# Side-chain replacements in a nanobody against a STAS/SEC14 domain-containing protein

The nanobody covered a surface of loops and adjoining helices on a STAS/SEC14 domain-containing protein from Chloroflexota, where hydrophobic side chains lay beside charged groups and exposed backbone. All structures and outcomes described here were computed rather than measured, and real binding may differ from these predictions.

Target sequence: MEYSIAPSDDGKYIILKVVGQFGRQQALQYHLEAHRMGRQMGIDRFLLDFSEGRNTDTVLRHYTFVSQDMRHPEINLDARIAMLVNPYDHSHDFIEAMLKHEGVDVALFYDVQAAVAFLNKA

Starting nanobody: QVQLVESGGGLVQAGGSLRLSCTASGRTLDEYAIAWFRQAPGKERDRVSAIDWEIGYTWYHDSVKGRFTISRDNAKNTVYLQMNSLKPEDTAVYYCAATRDFFNSDPRAVDYWGQGTQVTVSS

Here is the predicted structure of the unmutated complex.
């Protein structure tokens, strides 16, 4: 598993890109790092690029991640979040549904241009 | 080590129903998600539905939501696919599949395949 975190060229959103297999523990780590960067830079919009990543956890561990780990105080649930995913990967459908139920401004995309448009709307 | 045996396929008129069964032998299904894939002539195998091994969470392809129901009987090592309101476009060979990766619909992630059962829906 490799990941990178950087602001976009225009500074409007943080880009997290994950490559390879990851689980709950790695997911918490890179989410905390991304949200810390956002806080430090005053950025509350995130592009989470999972299109080359695979979360291999069970359904129960995915549920636990959203219900417990995403409640970490450093994670900004008031942010706008775009998730870019691979069409075969349905793990983020599950995560999106749970986060939307909790009122998070999150959406799932297969196309980077659509994801960026979502992040840039007023 | 896992052998999957499908049954319940056949010919049915549009609007009809069929129930497919997938029974495992050789090992229990305790640690496998079970999925149903289908392959129409000239098409790739596409995942239709899946059920996880831990809590029975289910997934459905949009094309079958509301019409198909997957269920699991752990005591019998059997997974069922109830197919209602069948349409001619549901015509395909249906395959039972076992995988440790419930969220991945890529057929290359499947660990074990059944032999397939033909479902034909006539107009």
């Amino acid at each position: 598993m490799e990941y990178s975190i950087a602001p976009s060229d225009d500074g409007k959103y943080i880009i997290l890109k994950v490559v390879g297999q990851f689980g709950r523990q790695q997911a918490l780590q890179y989410h905390l790092e991304a949200h810390r960067m956002g806080r430090q830079m005053g950025i509350d919009r995130f592009l989470l690029d999972f299109s080359e990543g695979r979360n291999t956890d069970t359904v129960l561990r995915h549920y636990t991640f959203v219900s417990q780990d995403m409640r970490h105080p450093e994670i900004n649930l008031d942010a706008r979040i775009a998730m870019l995913v691979n069409p075969y990967d349905h793990s983020h459908d599950f995560i999106e549904a749970m986060l939307k139920h909790e009122g998070v401004d999150v959406a799932l995309f297969y196309d980077v241009q659509a994801a960026v448009a979502f992040l840039n709307k007023a | 080590q896992v052998q999957l045996v499908e049954s319940g396929g056949g010919l049915v008129q549009a609007g009809g129903s069929l129930r497919l069964s997938c029974t495992a032998s050789g090992r229990t299904l305790d640690e496998y998600a079970i999925a149903w894939f289908r392959q129409a002539p000239g098409k790739e195998r596409d995942r239709v539905s899946a059920i996880d091994w831990e809590i029975g969470y289910t997934w459905y392809h949009d094309s079958v939501k509301g019409r198909f129901t997957i269920s699991r009987d752990n005591a019998k090592n059997t997974v069922y696919l109830q197919m209602n309101s069948l349409k001619p476009e549901d015509t395909a060979v249906y395959y039972c599949a076992a995988t440790r990766d419930f969220f991945n619909s890529d057929p290359r992630a499947v660990d074990y395949w059944g032999q397939g059962t033909q479902v034909t829906v006539s107009s």

Residues are numbered sequentially along each chain, without an antibody numbering scheme. On the target, the site included loop residues Gly53, Arg54, Asn55, Asp57, Thr58 and Tyr88 to Ser91, together with helical residues Val59, Leu60, His62, Asp93 and Phe94.

The nanobody engaged this site through its second and third complementarity-determining regions (CDR2 and CDR3). CDR2 gathered around target Val59 and reached His90, while CDR3 extended from the same valine to target Arg54 and the loop bearing Tyr88. Each mutant was made from, and compared with, the working design, meaning the best sequence up to that point.

## E54S, Y57L and W59Q

Together, the CDR2 replacements E54S, Y57L and W59Q were predicted to impair binding. Binder Glu54 had hydrogen-bonded to target Thr58 and the Leu60 backbone, Tyr57 had rested against target Val59 and Phe94, and Trp59 against target His90. The mutant could not be placed reliably. Smaller side chains probably gave up both polar reach and aromatic surface, although their effects were not separable. The starting design was retained.

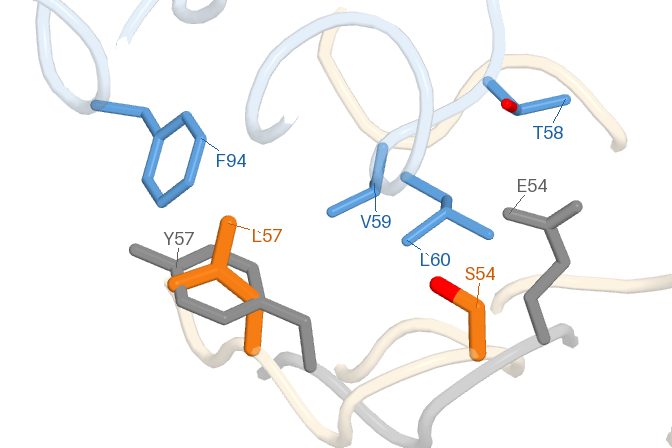
E54S and Y57L near target Thr58, Val59, Leu60 and Phe94, with old side chains in gray, new ones in orange and target residues in blue. Here and below, any dashes link polar atoms that lie close in one sampled model; the description keeps to bonds found in a majority of the models.

## S105N

The CDR3 mutant S105N ranked far lower than the starting design. Binder Ser105 had paired backbone to backbone with target Tyr88, while also hydrogen-bonding through its side chain to that backbone and to target His90. No dependable pose emerged with asparagine, whose longer amide may not have fitted where a small hydroxyl had.

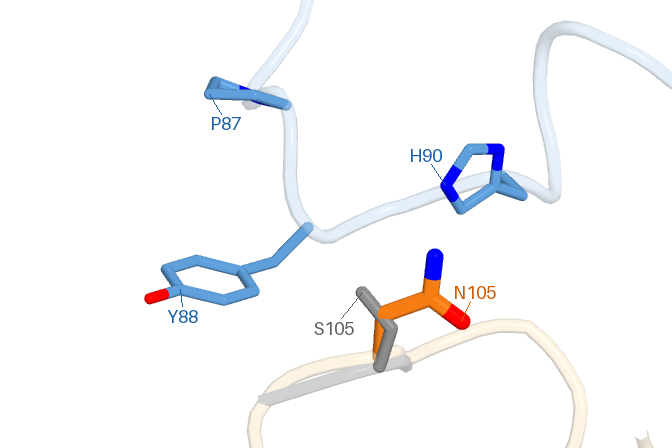
S105N beside target Pro87, Tyr88 and His90.

## N104Y

With N104Y in CDR3, the nanobody was predicted to bind more tightly. Asparagine had only grazed target Arg54 and Tyr88, whereas tyrosine lay against both and against Asp89. The broad ring apparently filled space between the target loops, outweighing the lost contact of binder Ile55 with target Val59. This mutant became the working design.

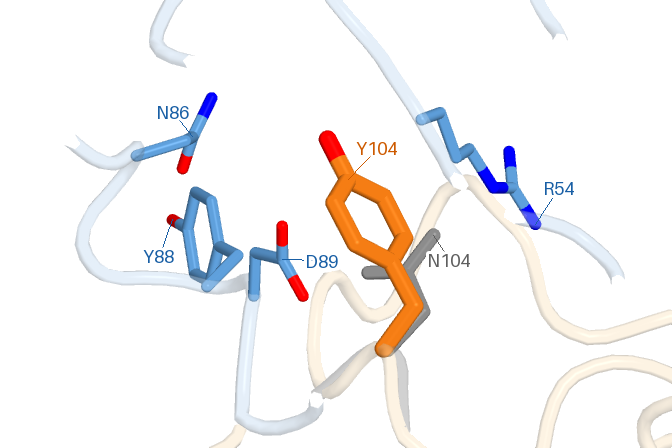
N104Y among target Arg54, Asn86, Tyr88 and Asp89.

## F103H

At the neighbouring position, F103H brought a large predicted loss and was not kept. Binder Phe103 had nestled among target Val59, His62, His90, Ser91 and Phe94. Histidine preserved the backbone pairing with target His90 and added a hydrogen bond to the Asp57 backbone, but no longer packed against His90 or Phe94.

Elsewhere, binder Glu54 lost its bond to target Thr58, and Tyr104 its contact with target Tyr88. New contacts, including a bond from binder Tyr104 to the target Asn55 backbone, seemingly did not compensate in this background.

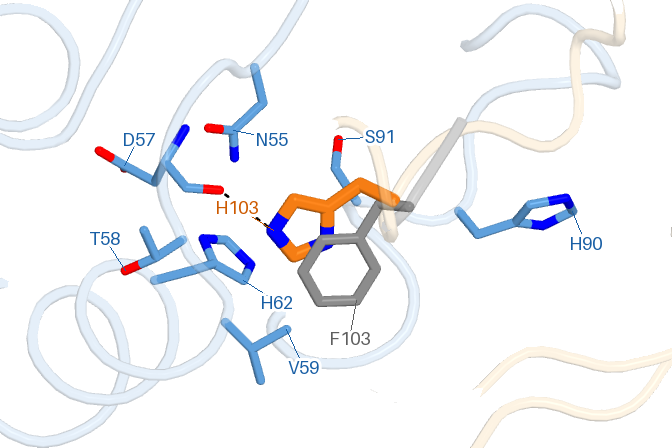
F103H surrounded by target Asp57, Val59, His62, His90 and Ser91.

## W53E, D101E and D106E

The combination of W53E, D101E and D106E was predicted to boost binding. In CDR2, Trp53 had scarcely reached target Thr58, and Glu53 made no persistent contact. In CDR3, Glu101 maintained the salt bridge to target Arg54, while Glu106 stayed against target Tyr88 and formed its own bridge to that arginine. Binder Ile55 also regained target Val59, and Tyr104 bonded to the target Asn55 backbone.

The longer reach of glutamate at position 106 offered a plausible explanation, though this mutant did not isolate it. All three replacements were carried forward.

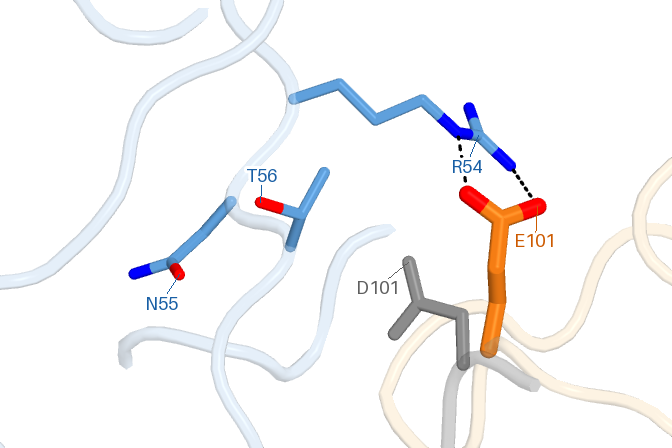
D101E beside target Arg54, Asn55 and Thr56.

## D52S, F103W and S105T

The mutant carrying D52S, F103W and S105T was predicted to bind much more weakly. Binder Ser52 and Trp103 preserved their predecessors' contacts. Thr105 still paired with the target Tyr88 backbone and leaned on His90, but lacked serine's side-chain hydrogen bonds, and binder Glu54 parted from target Thr58. These polar losses could have accounted for the result, without implicating any one replacement.

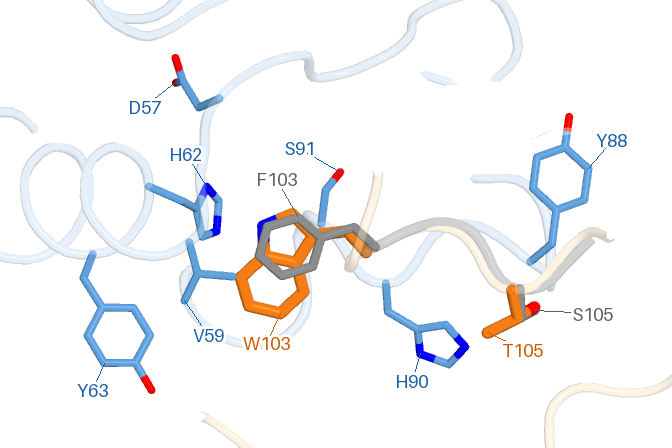
F103W and S105T with target Val59, His62, Tyr88, His90 and Ser91.

## Y104D

Y104D was predicted to diminish binding sharply. Aspartate formed a salt bridge with target Arg54, but surrendered the ring's packing against Arg54, Tyr88 and Asp89 and the bond to the Asn55 backbone. Binder Glu106 also lost its bridge to the arginine, suggesting that another acid merely competed for an occupied partner.

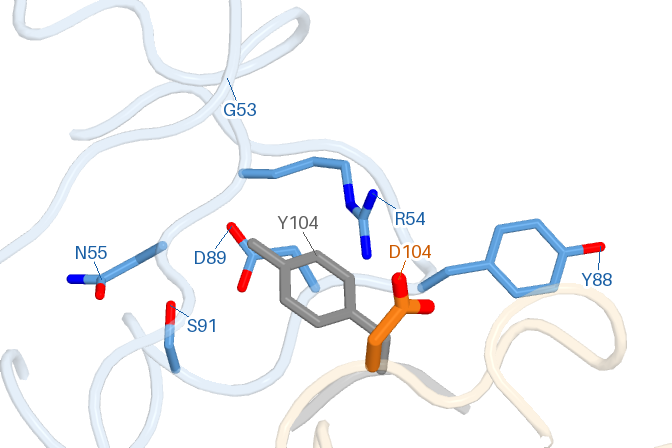
Y104D near target Arg54, Asn55, Tyr88 and Asp89.

## W59H

In CDR2, W59H left predicted binding about the same. Like tryptophan, histidine lay against target His90, and it added a hydrogen bond to that residue. The polar contact may have offset the smaller ring surface. The working design kept Trp59.

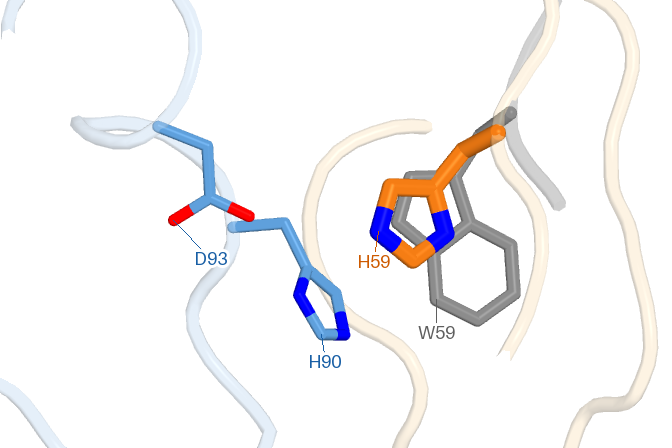
W59H beside target His90 and Asp93.

## D52E

The D52E mutant ranked about level with the working design and was not adopted. Either acid touched target Val59, a nonpolar side chain that offered a longer carboxylate no obvious advantage. Binder Glu54 ceased to pack against target Thr58, with little apparent cost.

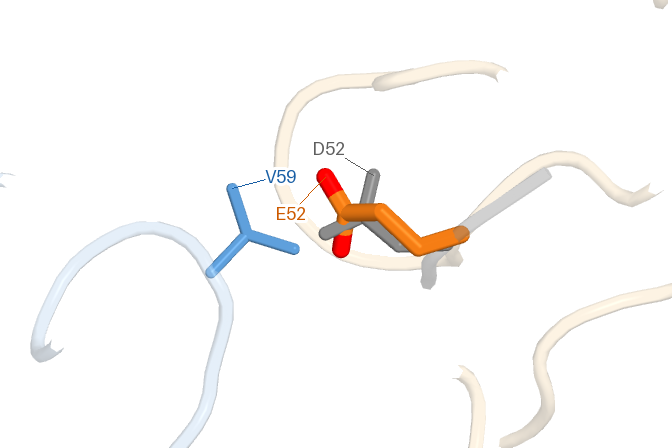
D52E next to target Val59.

## Y104N

Restoring the original asparagine through Y104N produced a large predicted loss. Where tyrosine had engaged target Arg54, Asn55, Tyr88 and Asp89, asparagine only brushed Tyr88. Binder Glu106 lost its bridge to target Arg54, and Ile55 its contact with target Val59. The ring may therefore have helped to position neighbouring groups as well as supplying contact surface.

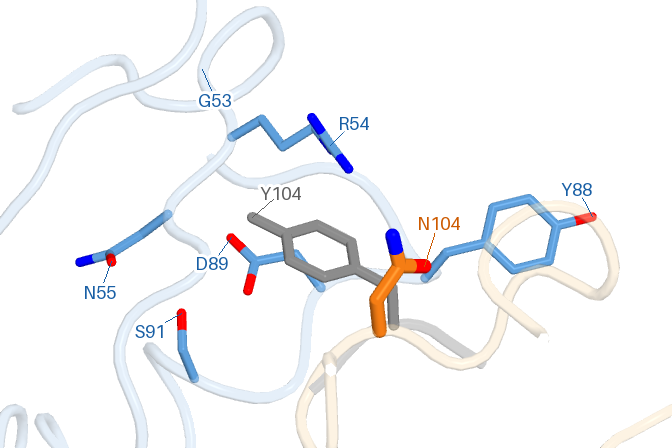
Y104N among target Arg54, Asn55, Tyr88 and Asp89.

## E101D, Y104N and E106D

E101D, Y104N and E106D, which returned CDR3 to its starting sequence, were predicted to impair binding. Binder Asp101 still bridged to target Arg54, but Asp106 kept only its packing against target Tyr88, and Asn104 made merely glancing contacts. The decline was milder than with Y104N alone, hinting that the longer acids were useful mainly alongside the tyrosine.

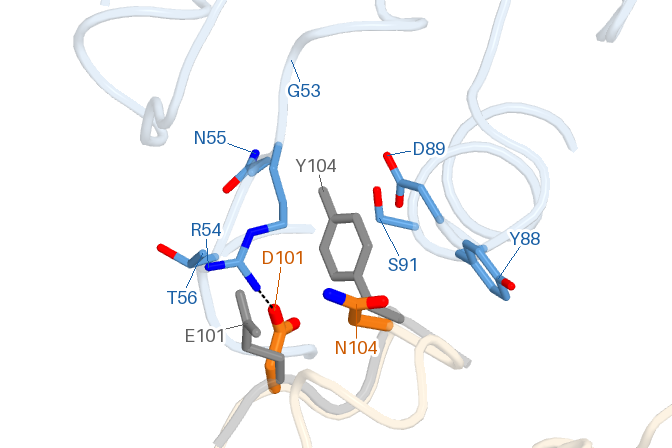
Y104N and E101D with target Arg54, Asn55, Thr56 and Tyr88.

## E106K

After the charge reversal E106K, the nanobody ranked far lower. Binder Glu106 had bridged to target Arg54 and rested against Tyr88. The mutant's position on the target was uncertain, but lysine would be expected to replace attraction to the arginine with repulsion.

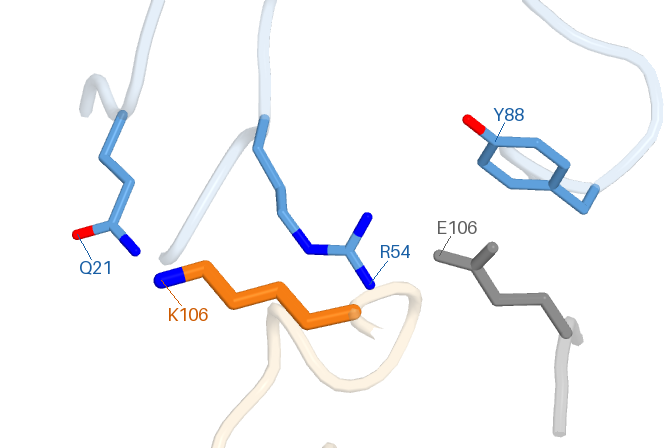
E106K laid onto the earlier design's pose, with target Gln21, Arg54 and Tyr88.

## F103W

On its own, F103W made no appreciable difference to predicted binding, and Phe103 stayed. Tryptophan retained phenylalanine's contacts, reached target Phe94 and hydrogen-bonded to the target Asp57 backbone, so additional contacts did not guarantee a gain. Its tolerance suggested that the earlier loss with D52S, F103W and S105T arose from the other replacements or from their combination.

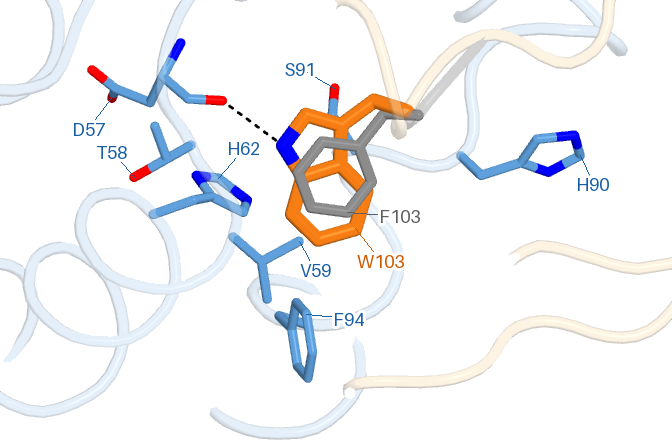
F103W among target Asp57, Val59, His62, His90 and Phe94.

## S105D

S105D was predicted to diminish binding. Aspartate kept the backbone pairing with target Tyr88 and a hydrogen bond to His90, and packed against both. However, serine's side-chain bond to the Tyr88 backbone disappeared. A charged carboxylate cannot donate a hydrogen bond as a hydroxyl can, and it is costly to shield from water, either of which may have contributed.

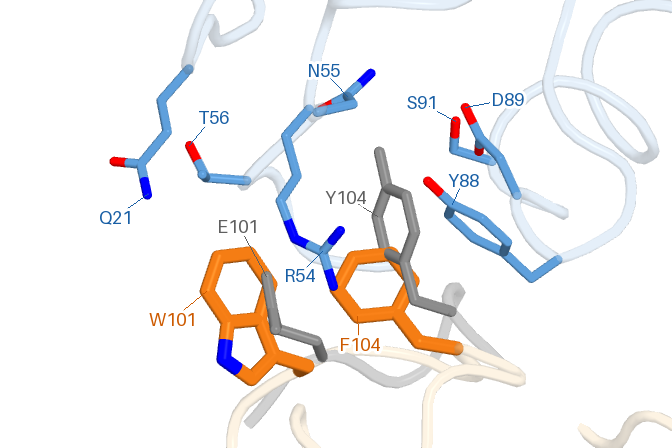
"""

Y104F and E101W laid onto the earlier design's pose, with target Arg54, Asn55, Tyr88 and Asp89.

## E54S, E101W and Y104F

The mutant combining E54S, E101W and Y104F, made just before S105D from the same working design, ranked far lower. The replacements removed the groups that had hydrogen-bonded to target Thr58, bridged to Arg54 and presumably bonded to the Asn55 backbone. Without a trustworthy pose, the loss could not be apportioned among them.

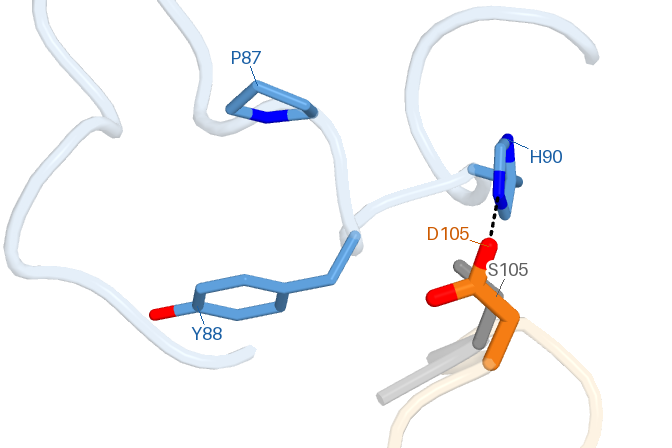
S105D beside target Pro87, Tyr88 and His90.

## E54K, Y104N and S105T

Introduced together, E54K, Y104N and S105T were predicted to impair binding severely. The replaced residues had linked CDR2 to target Thr58, and CDR3 to the target loops bearing Arg54 and Tyr88. No convincing arrangement of the complex resulted. Y104N had already been very costly alone, so the roles of lysine and threonine remained unresolved.

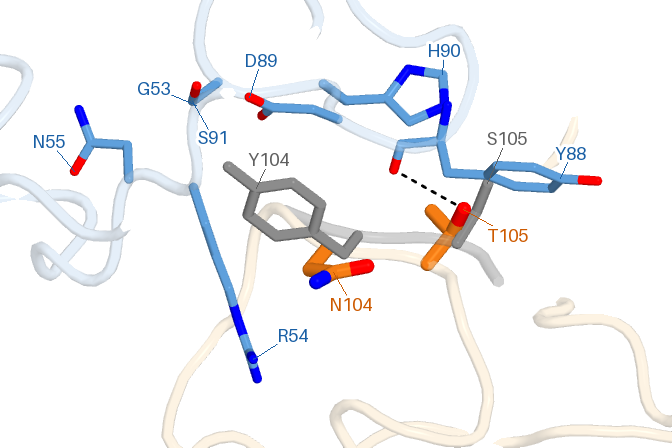
Y104N and S105T near target Arg54, Asn55, Tyr88 and His90.

## F103H

F103H, now made in the design containing Glu53, Glu101 and Glu106, was predicted to improve binding and was carried forward. Histidine again hydrogen-bonded to the target Asp57 backbone, paired with the His90 backbone and lay against His62 and Ser91. It gave up packing against target Val59 and His90, and binder Asp52 also left Val59.

Unlike in the earlier F103H mutant, binder Glu54 kept its bond to target Thr58, and Tyr104 stayed against target Tyr88. The intervening replacements may have steadied the interface enough for a polar ring to be useful, although the contacts did not fully explain the reversal.

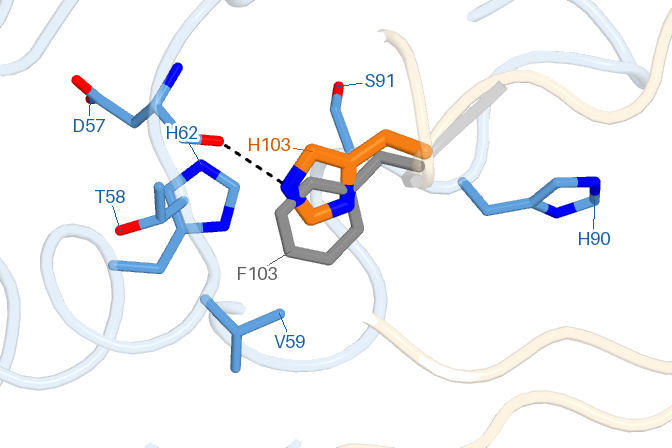
F103H with target Asp57, Val59, His62, His90 and Ser91.

## Y104F

The Y104F mutant was predicted to bind far more weakly and was set aside. Phenylalanine retained the ring that had lain against target Arg54, Tyr88 and Asp89, but lacked the hydroxyl that probably bonded to the Asn55 backbone. This pointed to a role for the hydroxyl, though the modelled complex was too uncertain to show how the contacts changed.

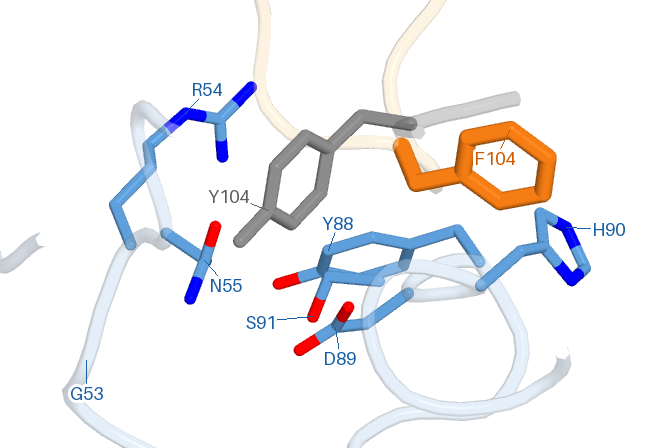
Y104F laid onto the earlier design's pose, with target Arg54, Asn55, Tyr88 and Asp89.

## The resulting design and the target's preferences

The best design overall carried W53E, D101E, F103H, N104Y and D106E. It ranked far higher than the starting nanobody, and its interface was predicted with confidence.

Final sequence: QVQLVESGGGLVQAGGSLRLSCTASGRTLDEYAIAWFRQAPGKERDRVSAIDEEIGYTWYHDSVKGRFTISRDNAKNTVYLQMNSLKPEDTAVYYCAATREFHYSEPRAVDYWGQGTQVTVSS

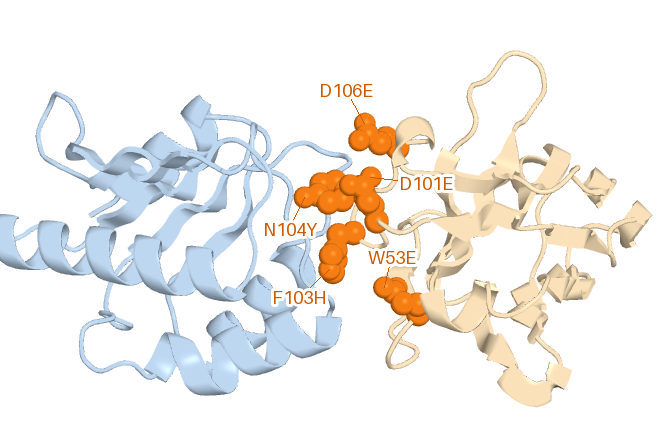
The whole final complex, with the target in pale blue, the binder in pale orange and side chains that differ from the start as orange spheres.

The predictions favoured a CDR3 that combined ring packing with hydrogen bonds to the target's exposed backbone. Binder position 104 called for tyrosine, lying across target Arg54, Tyr88 and Asp89 and bonding to Asn55. Position 105 favoured a small serine against target Tyr88 and His90. Acids at binder positions 101 and 106, both glutamate in the best design, complemented target Arg54. Position 103 accepted phenylalanine or tryptophan, while histidine ranked higher only after the three glutamates had been introduced.

In CDR2, the favoured design kept Glu54 against target Thr58, with Ile55 and Tyr57 joining Phe102 of CDR3 around target Val59, although none of these was varied alone. Binder positions 52 and 59 tolerated glutamate and histidine, respectively. The predictions argued against lysine at position 106, asparagine or aspartate at 105, and every alternative to Tyr104 that was tried, even phenylalanine.